Student: What is the starting design, and how does it sit on its target?

Tutor: It is a 92-residue minibinder against a tautomerase cis-CaaD-like domain-containing protein from Mycobacteriales, possibly just one domain of that protein. Every structure and binding outcome here is computed rather than measured.

Target sequence: MPLWNVYCAEGTYSNEEKRAFAEAITDIYASPANGIPDMAMPRFYVVVVFHDVRRDSLFIGGVARNDFVRFSIDHIAYAMPVELREPLLKFINKSIHPYVRDRGLDWEIHIDDTPLDQWTVQGMRPPDPGSEQMKRWIDENKPSKPMPSAAATA

Starting binder: NKEQKKKLKKLIKKAIKKGNISIAIMAIAFLVFIADEDNDEDDFPDIASLLKELFKKAGDNKKELKKRLLNVNFGKDGKVSKKVAKYIKKLA

Predicted complex (target, then binder):
């Protein structure tokens, strides 16, 4: 699942701006109009956490910066060709411009891939892409068991 | 830039040959995105050729492929993305 940890100085974004930014980030992965091409995942897969750092407590090159945003992103490792890594980063960087570049903020991103077998959602393994369970998770926008409700009460 | 485009074109041809349709779609869309960022309409003939190869590879699945490609975000207002969208509508 995409996990975005966004580190910024306290006051960089209002609560409404955080909501709008989180929506834009979610649309990168789960919107046909604005998202990664031929990508299908439920919207709830995308988790965004804003970490408001006390002013003068974020340092770049030993200097306090209140106009810098650091993105630490985790993706589920898929068998994606290495040739797509740079284009994907370029697309992500372009997608966030309204919230960083266009606001005169400096920023830095890195993406880590986490093996699929090290992910659980509500204790369940993420379904395979294209599976019936994945289709159900996308449609319902929530994790649901493949088992009858009796298993859920056990 | 030109090196990224070369790598993507090579990947697209490889993905088409192997029948890996999703990788081909992703790589074509990223190629279009880069071409629009560079404002380089000269890339369109190569992209059109790659799309023809992809549709030829699809065989009986051309209608489904067209559907998937029309759902792809090729960029908002780019000149290359607009040409590509029009071209896809003419294919299959």
């Amino acid at each position: 699942m995409p996990l975005w940890n966004v580190y910024c100085a306290e006051g960089t974004y209002s609560n409404e701006e955080k909501r709008a930014f989180a929506e834009a980030i979610t649309d990168i992965y789960a919107s046909p109009a604005n998202g990664i091409p031929d990508m299908a995942m439920p919207r709830f897969y995308v988790v965004v956490v804003f970490h408001d750092v006390r002013r003068d407590s974020l340092f770049i090159g030993g200097v306090a910066r209140n106009d810098f945003v650091r993105f630490s992103i985790d993706h589920i490792a898929y068998a994606m060709p290495v040739e797509l890594r740079e284009p994907l980063l370029k697309f992500i960087n372009k997608s966030i411009h309204p919230y960083v570049r266009d606001r005169g903020l400096d920023w830095e991103i890195h993406i880590d891939d986490t093996p699929l077998d090290q992910w659980t959602v509500q204790g369940m393994r993420p379904p395979d892409p294209g599976s019936e369970q994945m289709k159900r998770w996308i449609d319902e926008n929530k994790p649901s068991k493949p088992m009858p409700s009796a298993a859920a009460t056990a | 830039n030109k090196e990224q485009k070369k790598k993507l074109k090579k990947l697209i041809k490889k993905a088409i040959k192997k029948g890996n349709i999703s990788i081909a779609i992703m790589a074509i869309a990223f190629l279009v995105f880069i071409a629009d960022e560079d404002n380089d309409e000269d890339d369109f003939p190569d992209i059109a050729s790659l799309l023809k190869e992809l549709f030829k590879k699809a065989g009986d699945n051309k209608k489904e492929l067209k559907k998937r490609l029309l759902n792809v975000n090729f960029g908002k207002d780019g000149k290359v993305s607009k040409k590509v969208a029009k071209y896809i509508k003419k294919l299959a």

The binder's second helix supplies most of the interface, with Met26, Phe30 and Phe33 lying along a target helix that carries Leu84, Pro87, Leu88 and Phe91. Leu8 and Leu11, in the binder's first helix, meet the same stretch. Beside it runs a target loop, where Pro37 touches the binder's Ala29 and Val72, and Asp38 pairs with the binder's Ser22 and Arg68. Each step is compared with the parent sequence, the best design up to that point.

Student: How does a binder with Met26Val, Phe33Leu, Arg68Lys and Val72Ile stack up against the start?

Tutor: It is predicted to fall behind. The shorter Val26 trades the target's Met39 and Leu84 for Ile36 and Pro37, and Leu33 no longer reaches target Lys90. Lys68 keeps the salt bridge to target Asp38, and Ile72 stays against Pro37. Thinner coverage of the target helix may be the cost, but no single replacement can be blamed.

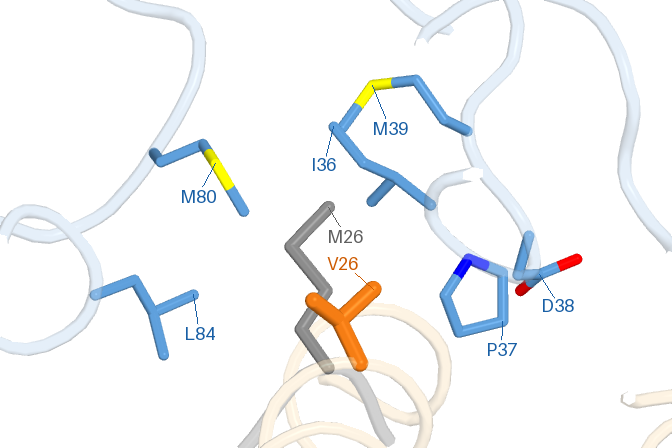
Met26Val near target Ile36, Pro37, Met39 and Leu84, with the old side chain gray, the new one orange and target residues blue. Throughout, dashed lines are the polar contacts of just the one model drawn; the description keeps to bonds found in a majority of the models.

Student: Would Phe30Tyr, in the second helix, be preferred over the parent sequence?

Tutor: No, the parent sequence is expected to bind better. Tyrosine keeps the ring's contacts with the target's Pro87, Leu88 and Phe91 and adds Pro37, so lost contacts are not the explanation. Its hydroxyl may be poorly accommodated in these nonpolar surroundings.

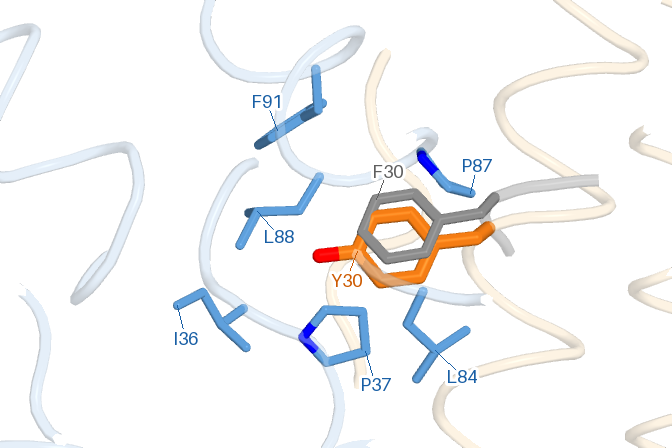
Phe30Tyr with target Pro37, Pro87, Leu88 and Phe91.

Student: Does its neighbor's replacement, Ala29Phe, strengthen or weaken the complex?

Tutor: It strengthens the predicted complex greatly, and this variant becomes the parent sequence. Alanine touched only the target's Pro37, while phenylalanine also reaches Ile36 and Phe91, spanning loop and helix. The binder's Ile25 and Met26 pick up loop contacts too. The ring probably fills a hydrophobic space that a methyl group left open.

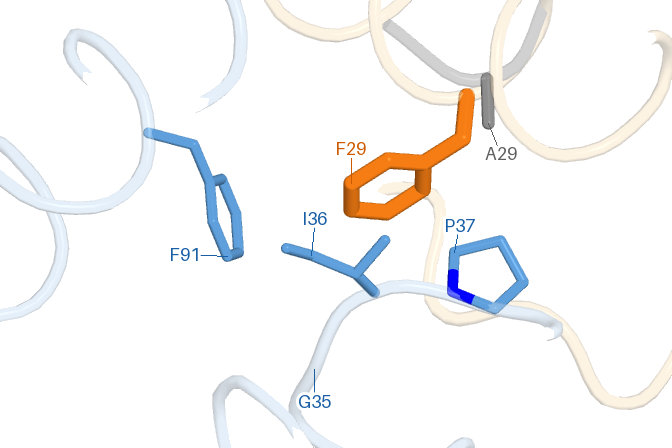
Ala29Phe with target Gly35, Ile36, Pro37 and Phe91.

Student: Does Phe30Leu help or hurt?

Tutor: Neither, by prediction, so Phe30 stays. Leucine gives up the target's Leu84 but retains Ile36, Pro87, Leu88 and Phe91. This position apparently can do without an aromatic ring, provided a nonpolar side chain of suitable size takes its place.

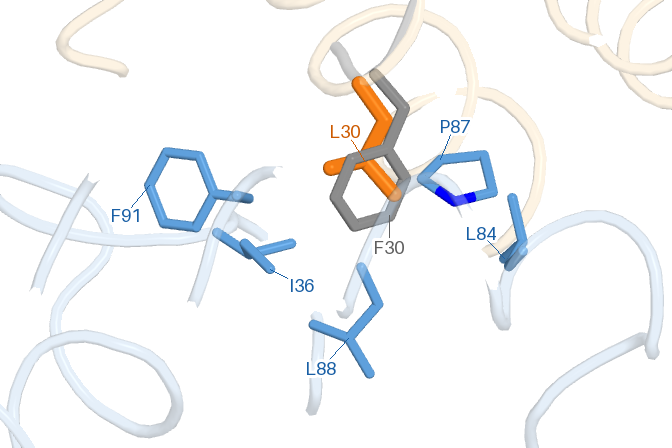
Phe30Leu with target Ile36, Leu84, Pro87, Leu88 and Phe91.

Student: What happens to binding with Gln4Ile, Lys7Ser, Gly75Asn and Ala85Val?

Tutor: It likely goes up, and all four are carried into the new parent sequence. In the first helix, Gln4 hydrogen-bonded to the target's Glu86, whereas Ile4 rests against Glu86, Pro87 and Lys90. Binder position 7 only grazes target Glu83 either way, and positions 75 and 85 make no lasting contact. Meanwhile the binder's Asn73 shifts its hydrogen bonding from the backbone of target Ala33 to that of Asn34 and Gly35. Either rearrangement could contribute, so the credit belongs to the group.

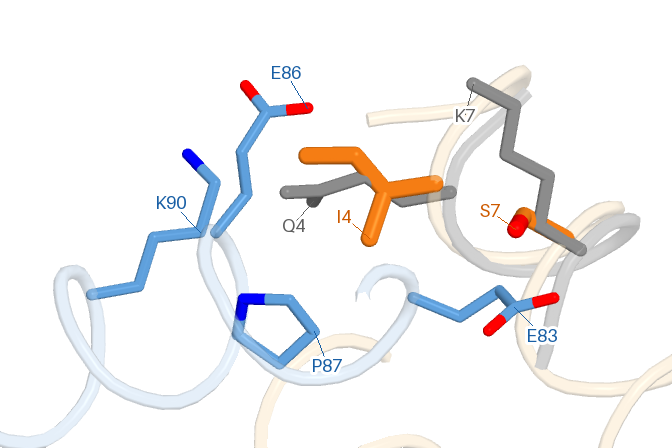
Gln4Ile and Lys7Ser with target Glu83, Glu86, Pro87 and Lys90.

Student: Take Ile4Trp, Met26Trp, Phe29Ala and Phe33Leu together. Is that a better, worse or equivalent binder?

Tutor: A far worse one, as modelled. It has no reliable placement on the target, so new contacts cannot be described. Removing Phe29 undoes the earlier gain at the target's Ile36 and Phe91, and the tryptophans may crowd the interface, but these effects cannot be separated.

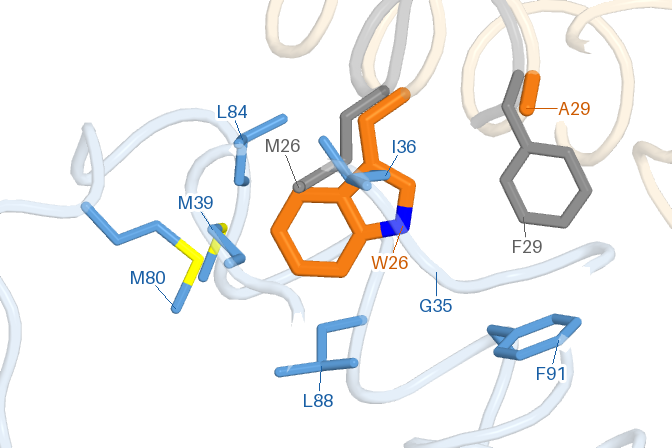
Met26Trp and Phe29Ala with target Ile36, Met39, Leu84 and Phe91.

Student: How does Phe30Trp compare with the parent sequence?

Tutor: It comes out far behind in the predictions. Tryptophan still meets the target's Ile36, Pro87, Leu88 and Phe91, but loses Leu84. Leucine lost that contact harmlessly, so the neighbors are more telling: the binder's Ile25, Met26 and Phe29 each lose a contact with the target loop. The larger ring may be wedging the surfaces apart.

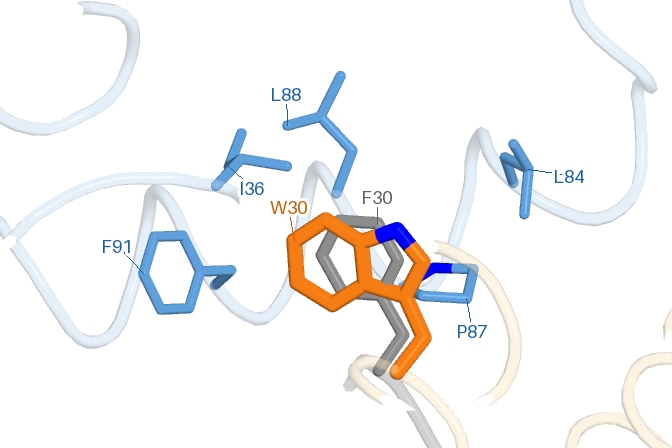
Phe30Trp with target Ile36, Leu84, Pro87, Leu88 and Phe91.

Student: Would Val72Gly, in a binder loop, be preferred for engaging the target?

Tutor: No, neither version is predicted to bind better, and Val72 remains. The valine's contact with target Pro37 goes, but Gly72 and the binder's Asn71 form backbone hydrogen bonds with the target's Pro32 and Ala33, respectively. These may offset the lost packing, which includes some by the binder's Ser22 and Met26.

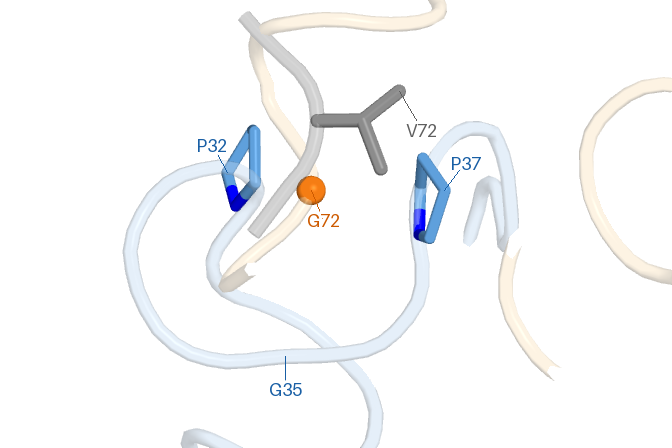
Val72Gly with target Pro32, Gly35 and Pro37.

Student: Do Ser7Arg, Phe29Glu, Ile34Phe and Arg68His strengthen or weaken the complex?

Tutor: They weaken the modelled complex severely. Arg7 gains a salt bridge to target Glu86, and Phe34 keeps the isoleucine's contacts with Pro87 and Lys90. But Glu29 only brushes target Pro37, and Asp38 loses both its salt bridge from binder position 68 and its hydrogen bond from Ser22. A carboxylate is plausibly a poor fit for the hydrophobic space Phe29 filled, though it is not tested alone.

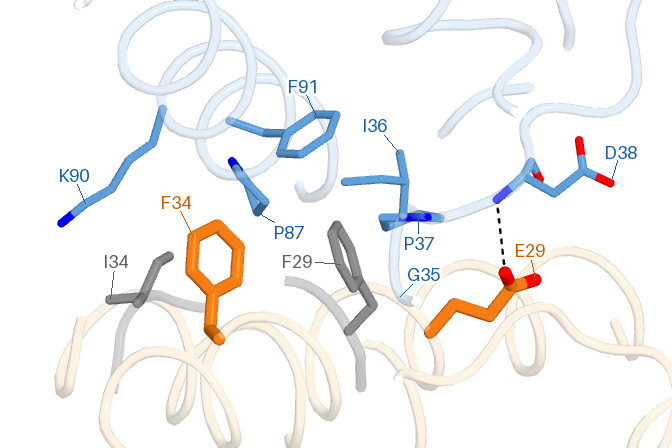
Phe29Glu and Ile34Phe with target Ile36, Pro37, Pro87, Lys90 and Phe91.

Student: Does combining Ile4Thr, Phe30Lys, Phe33Ile and Arg68Trp help or hurt?

Tutor: It hurts predicted binding badly, and the binder settles into a different pose. Thr4 makes no stable contact. Lys30 touches target Pro87 and hydrogen-bonds to the Glu83 backbone, while Ile33 retains only Lys90. Trp68 leaves the target's Asp38 for Ile36, Met39 and Phe91. Losing both phenylalanines may remove much of what held the original arrangement.

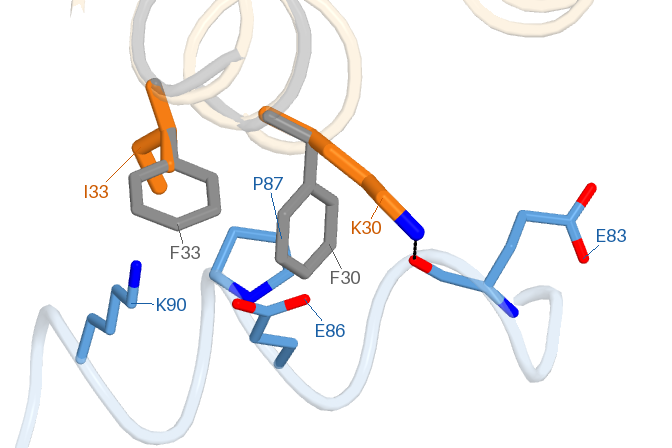
Phe30Lys and Phe33Ile with target Glu83, Glu86, Pro87 and Lys90, the old binder laid onto the new pose.

Student: What happens to binding with Leu11Glu, Phe29Met, Arg68Leu and Val72Met?

Tutor: It likely drops a long way. Leu11 nestled against the target's Pro81, Glu83 and Leu84; glutamate keeps only Glu83, bringing like charges together. Met29 and Leu68 have no persistent contacts, and Met72 leaves target Pro37 to skim Ala33. Repulsion, lost packing and the missing Asp38 salt bridge could all play a part.

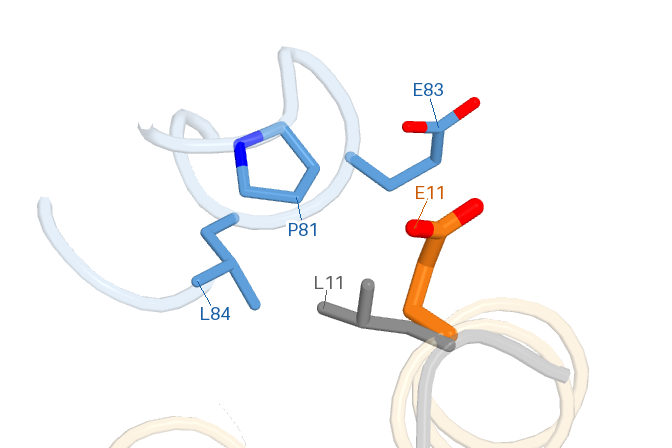
Leu11Glu with target Pro81, Glu83 and Leu84.

Student: Is a variant with Ile4Ser, Ser22Glu, Phe29Leu and Asn71Asp better, worse or equivalent?

Tutor: It is computed to be a much worse binder. Leu29 holds the target's Ile36 and Pro37 but misses Phe91. Ser4 hardly reaches target Glu86, and position 71 stays peripheral. Glu22 loses the serine's hydrogen bond to target Asp38, and the binder's Arg68 loses its salt bridge there too. Added negative charge may disturb that site, although the shares of blame are unknown.

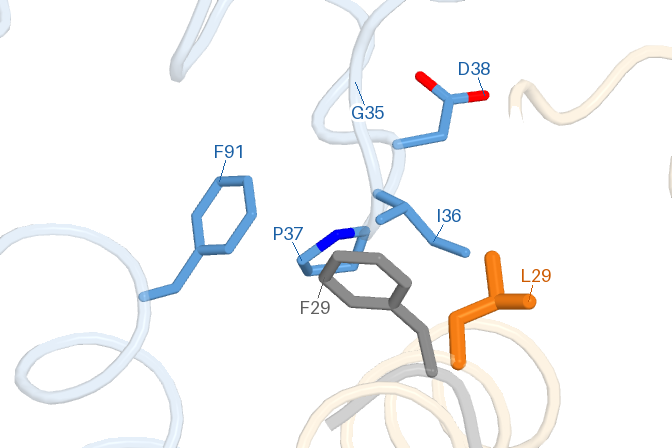
Phe29Leu with target Ile36, Pro37, Asp38 and Phe91.

Student: Where does Phe29Met alone stand against the parent sequence?

Tutor: Behind it, according to the prediction. Methionine reaches the same target residues, Ile36, Pro37 and Phe91, while the binder's Asn73 loses its hydrogen bond to the target's Gly35 backbone. A flexible chain probably fills this space less well than a broad, rigid ring, even when it touches the same partners.

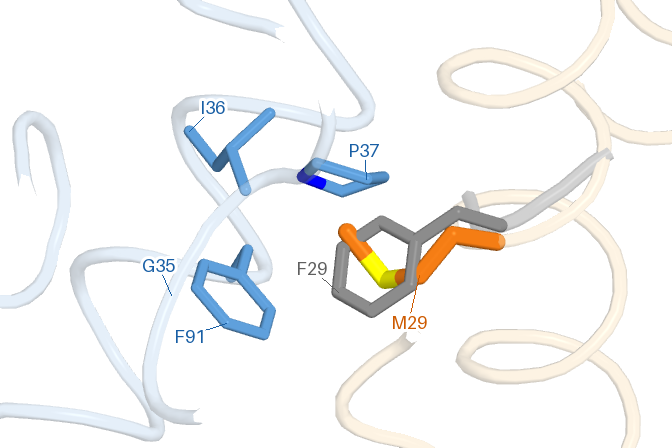
Phe29Met with target Gly35, Ile36, Pro37 and Phe91.

Student: Would Phe33Lys, further along that helix, be preferred?

Tutor: No, the parent sequence is expected to bind far better. Phe33 lay against the target's Lys90, Phe91 and Lys94, and lysine keeps only Phe91. A new salt bridge from the binder's Glu37 to target Lys90 does not make up for it. The ring presumably suits the hydrocarbon stems of those lysines, whereas another positive charge would be repelled by their tips.

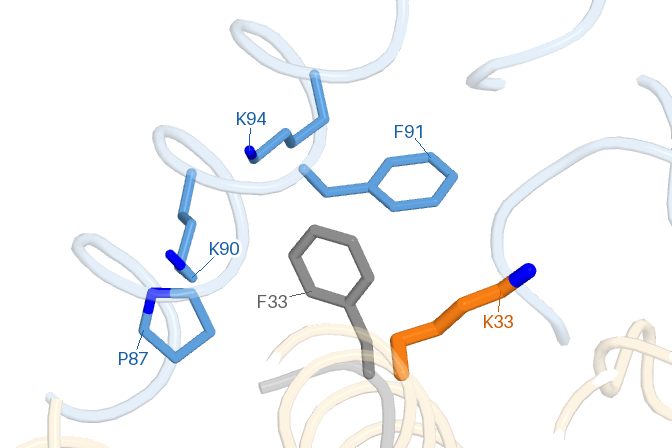
Phe33Lys with target Lys90, Phe91 and Lys94.

Student: Does Ile23Val, also in the second helix, strengthen or weaken the complex?

Tutor: It does neither in the model, so Ile23 is kept. Isoleucine sat against the target's Pro81, and valine, one carbon smaller, only just reaches it. That contact seems to contribute little.

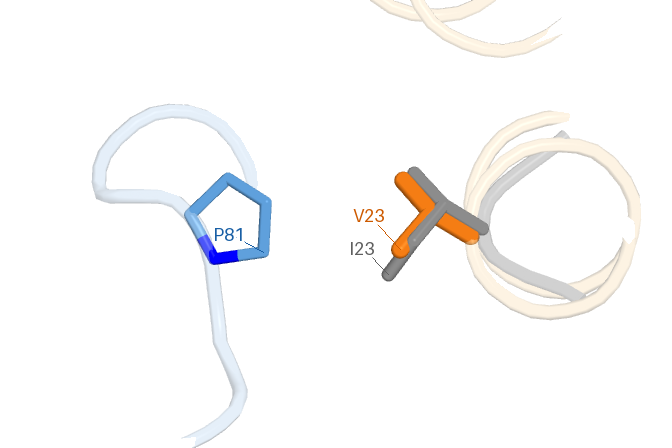
Ile23Val with target Pro81.

Student: Does Ile4Pro help or hurt?

Tutor: Neither, as predicted, and the parent sequence is unchanged. Proline keeps the target's Glu86 but loses Pro87 and Lys90. The binder's Asn1 also loses a hydrogen bond to Lys90, while Ser7 settles against target Glu83. Proline is often tolerated near the start of a helix, and the result cautions against crediting Ile4's contacts alone for the earlier gain.

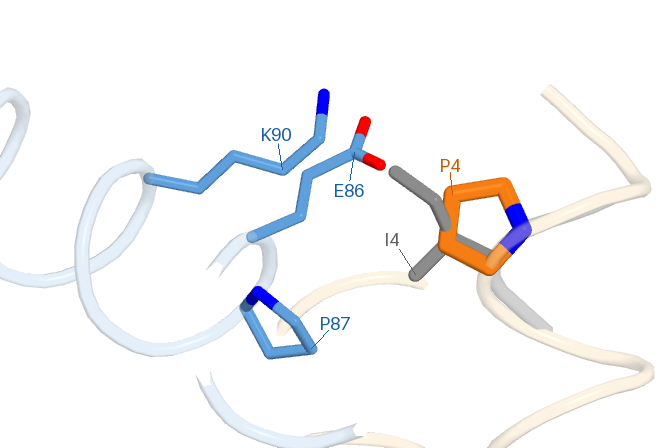
Ile4Pro with target Glu86, Pro87 and Lys90.

Student: What happens to binding with Leu8Phe, a turn along the first helix?

Tutor: It likely falls sharply. Leucine touched the target's Pro87, and phenylalanine adds Glu83 and Leu84. However, the binder's Ile4 comes away from Glu86 and Pro87, and Asn1 from Lys90. The extra bulk may lever the beginning of this helix off the target. Since proline at position 4 shed similar contacts harmlessly, those losses are probably a symptom of poor fit more than its cause.

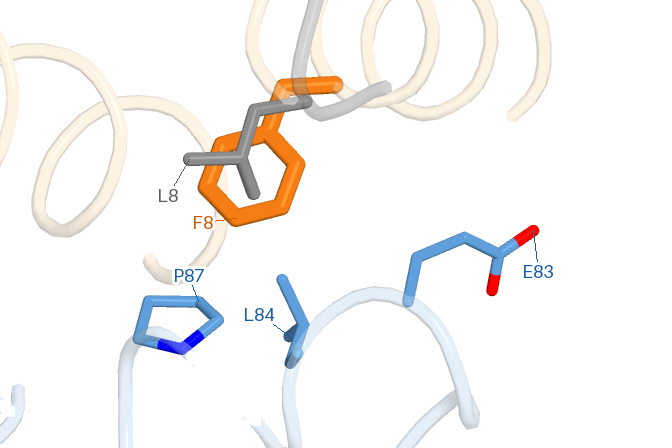
Leu8Phe with target Glu83, Leu84 and Pro87.

Student: Which design comes out best overall?

Tutor: The one carrying Ala29Phe together with Gln4Ile, Lys7Ser, Gly75Asn and Ala85Val. It is predicted to bind far better than the start, and its interface is modelled with confidence.

Final binder: NKEIKKSLKKLIKKAIKKGNISIAIMAIFFLVFIADEDNDEDDFPDIASLLKELFKKAGDNKKELKKRLLNVNFNKDGKVSKKVVKYIKKLA

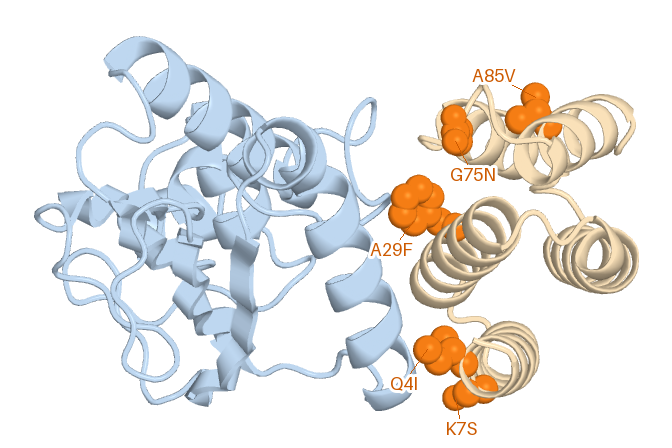
The whole final complex, with the target pale blue, the binder pale orange and side chains that differ from the start as orange spheres.

Student: So what does this target want from a binder?

Tutor: The predictions favor a closely fitted hydrophobic face spanning the target's Ile36 and Pro37 and its helix from Leu84 to Phe91. On the binder, they favor phenylalanine at 29 over alanine or methionine, phenylalanine or leucine at 30, and phenylalanine at 33 between the target's lysines. Leucine fits position 8 better than phenylalanine does.

The best design also keeps Leu11 and Met26 against target Leu84, and Ser22 and Arg68 paired with target Asp38, though those binder positions were changed only in groups. Positions 4, 23 and 72 have some latitude, accepting proline, valine and glycine respectively.

The predictions argue against tyrosine or tryptophan at 30, extra bulk at 8 and lysine at 33. Less directly, they discourage charges at 29 or 30 and acidic side chains facing the target's Asp38 or Glu83. Larger side chains are favored only where there appears to be room to fill, as at position 29.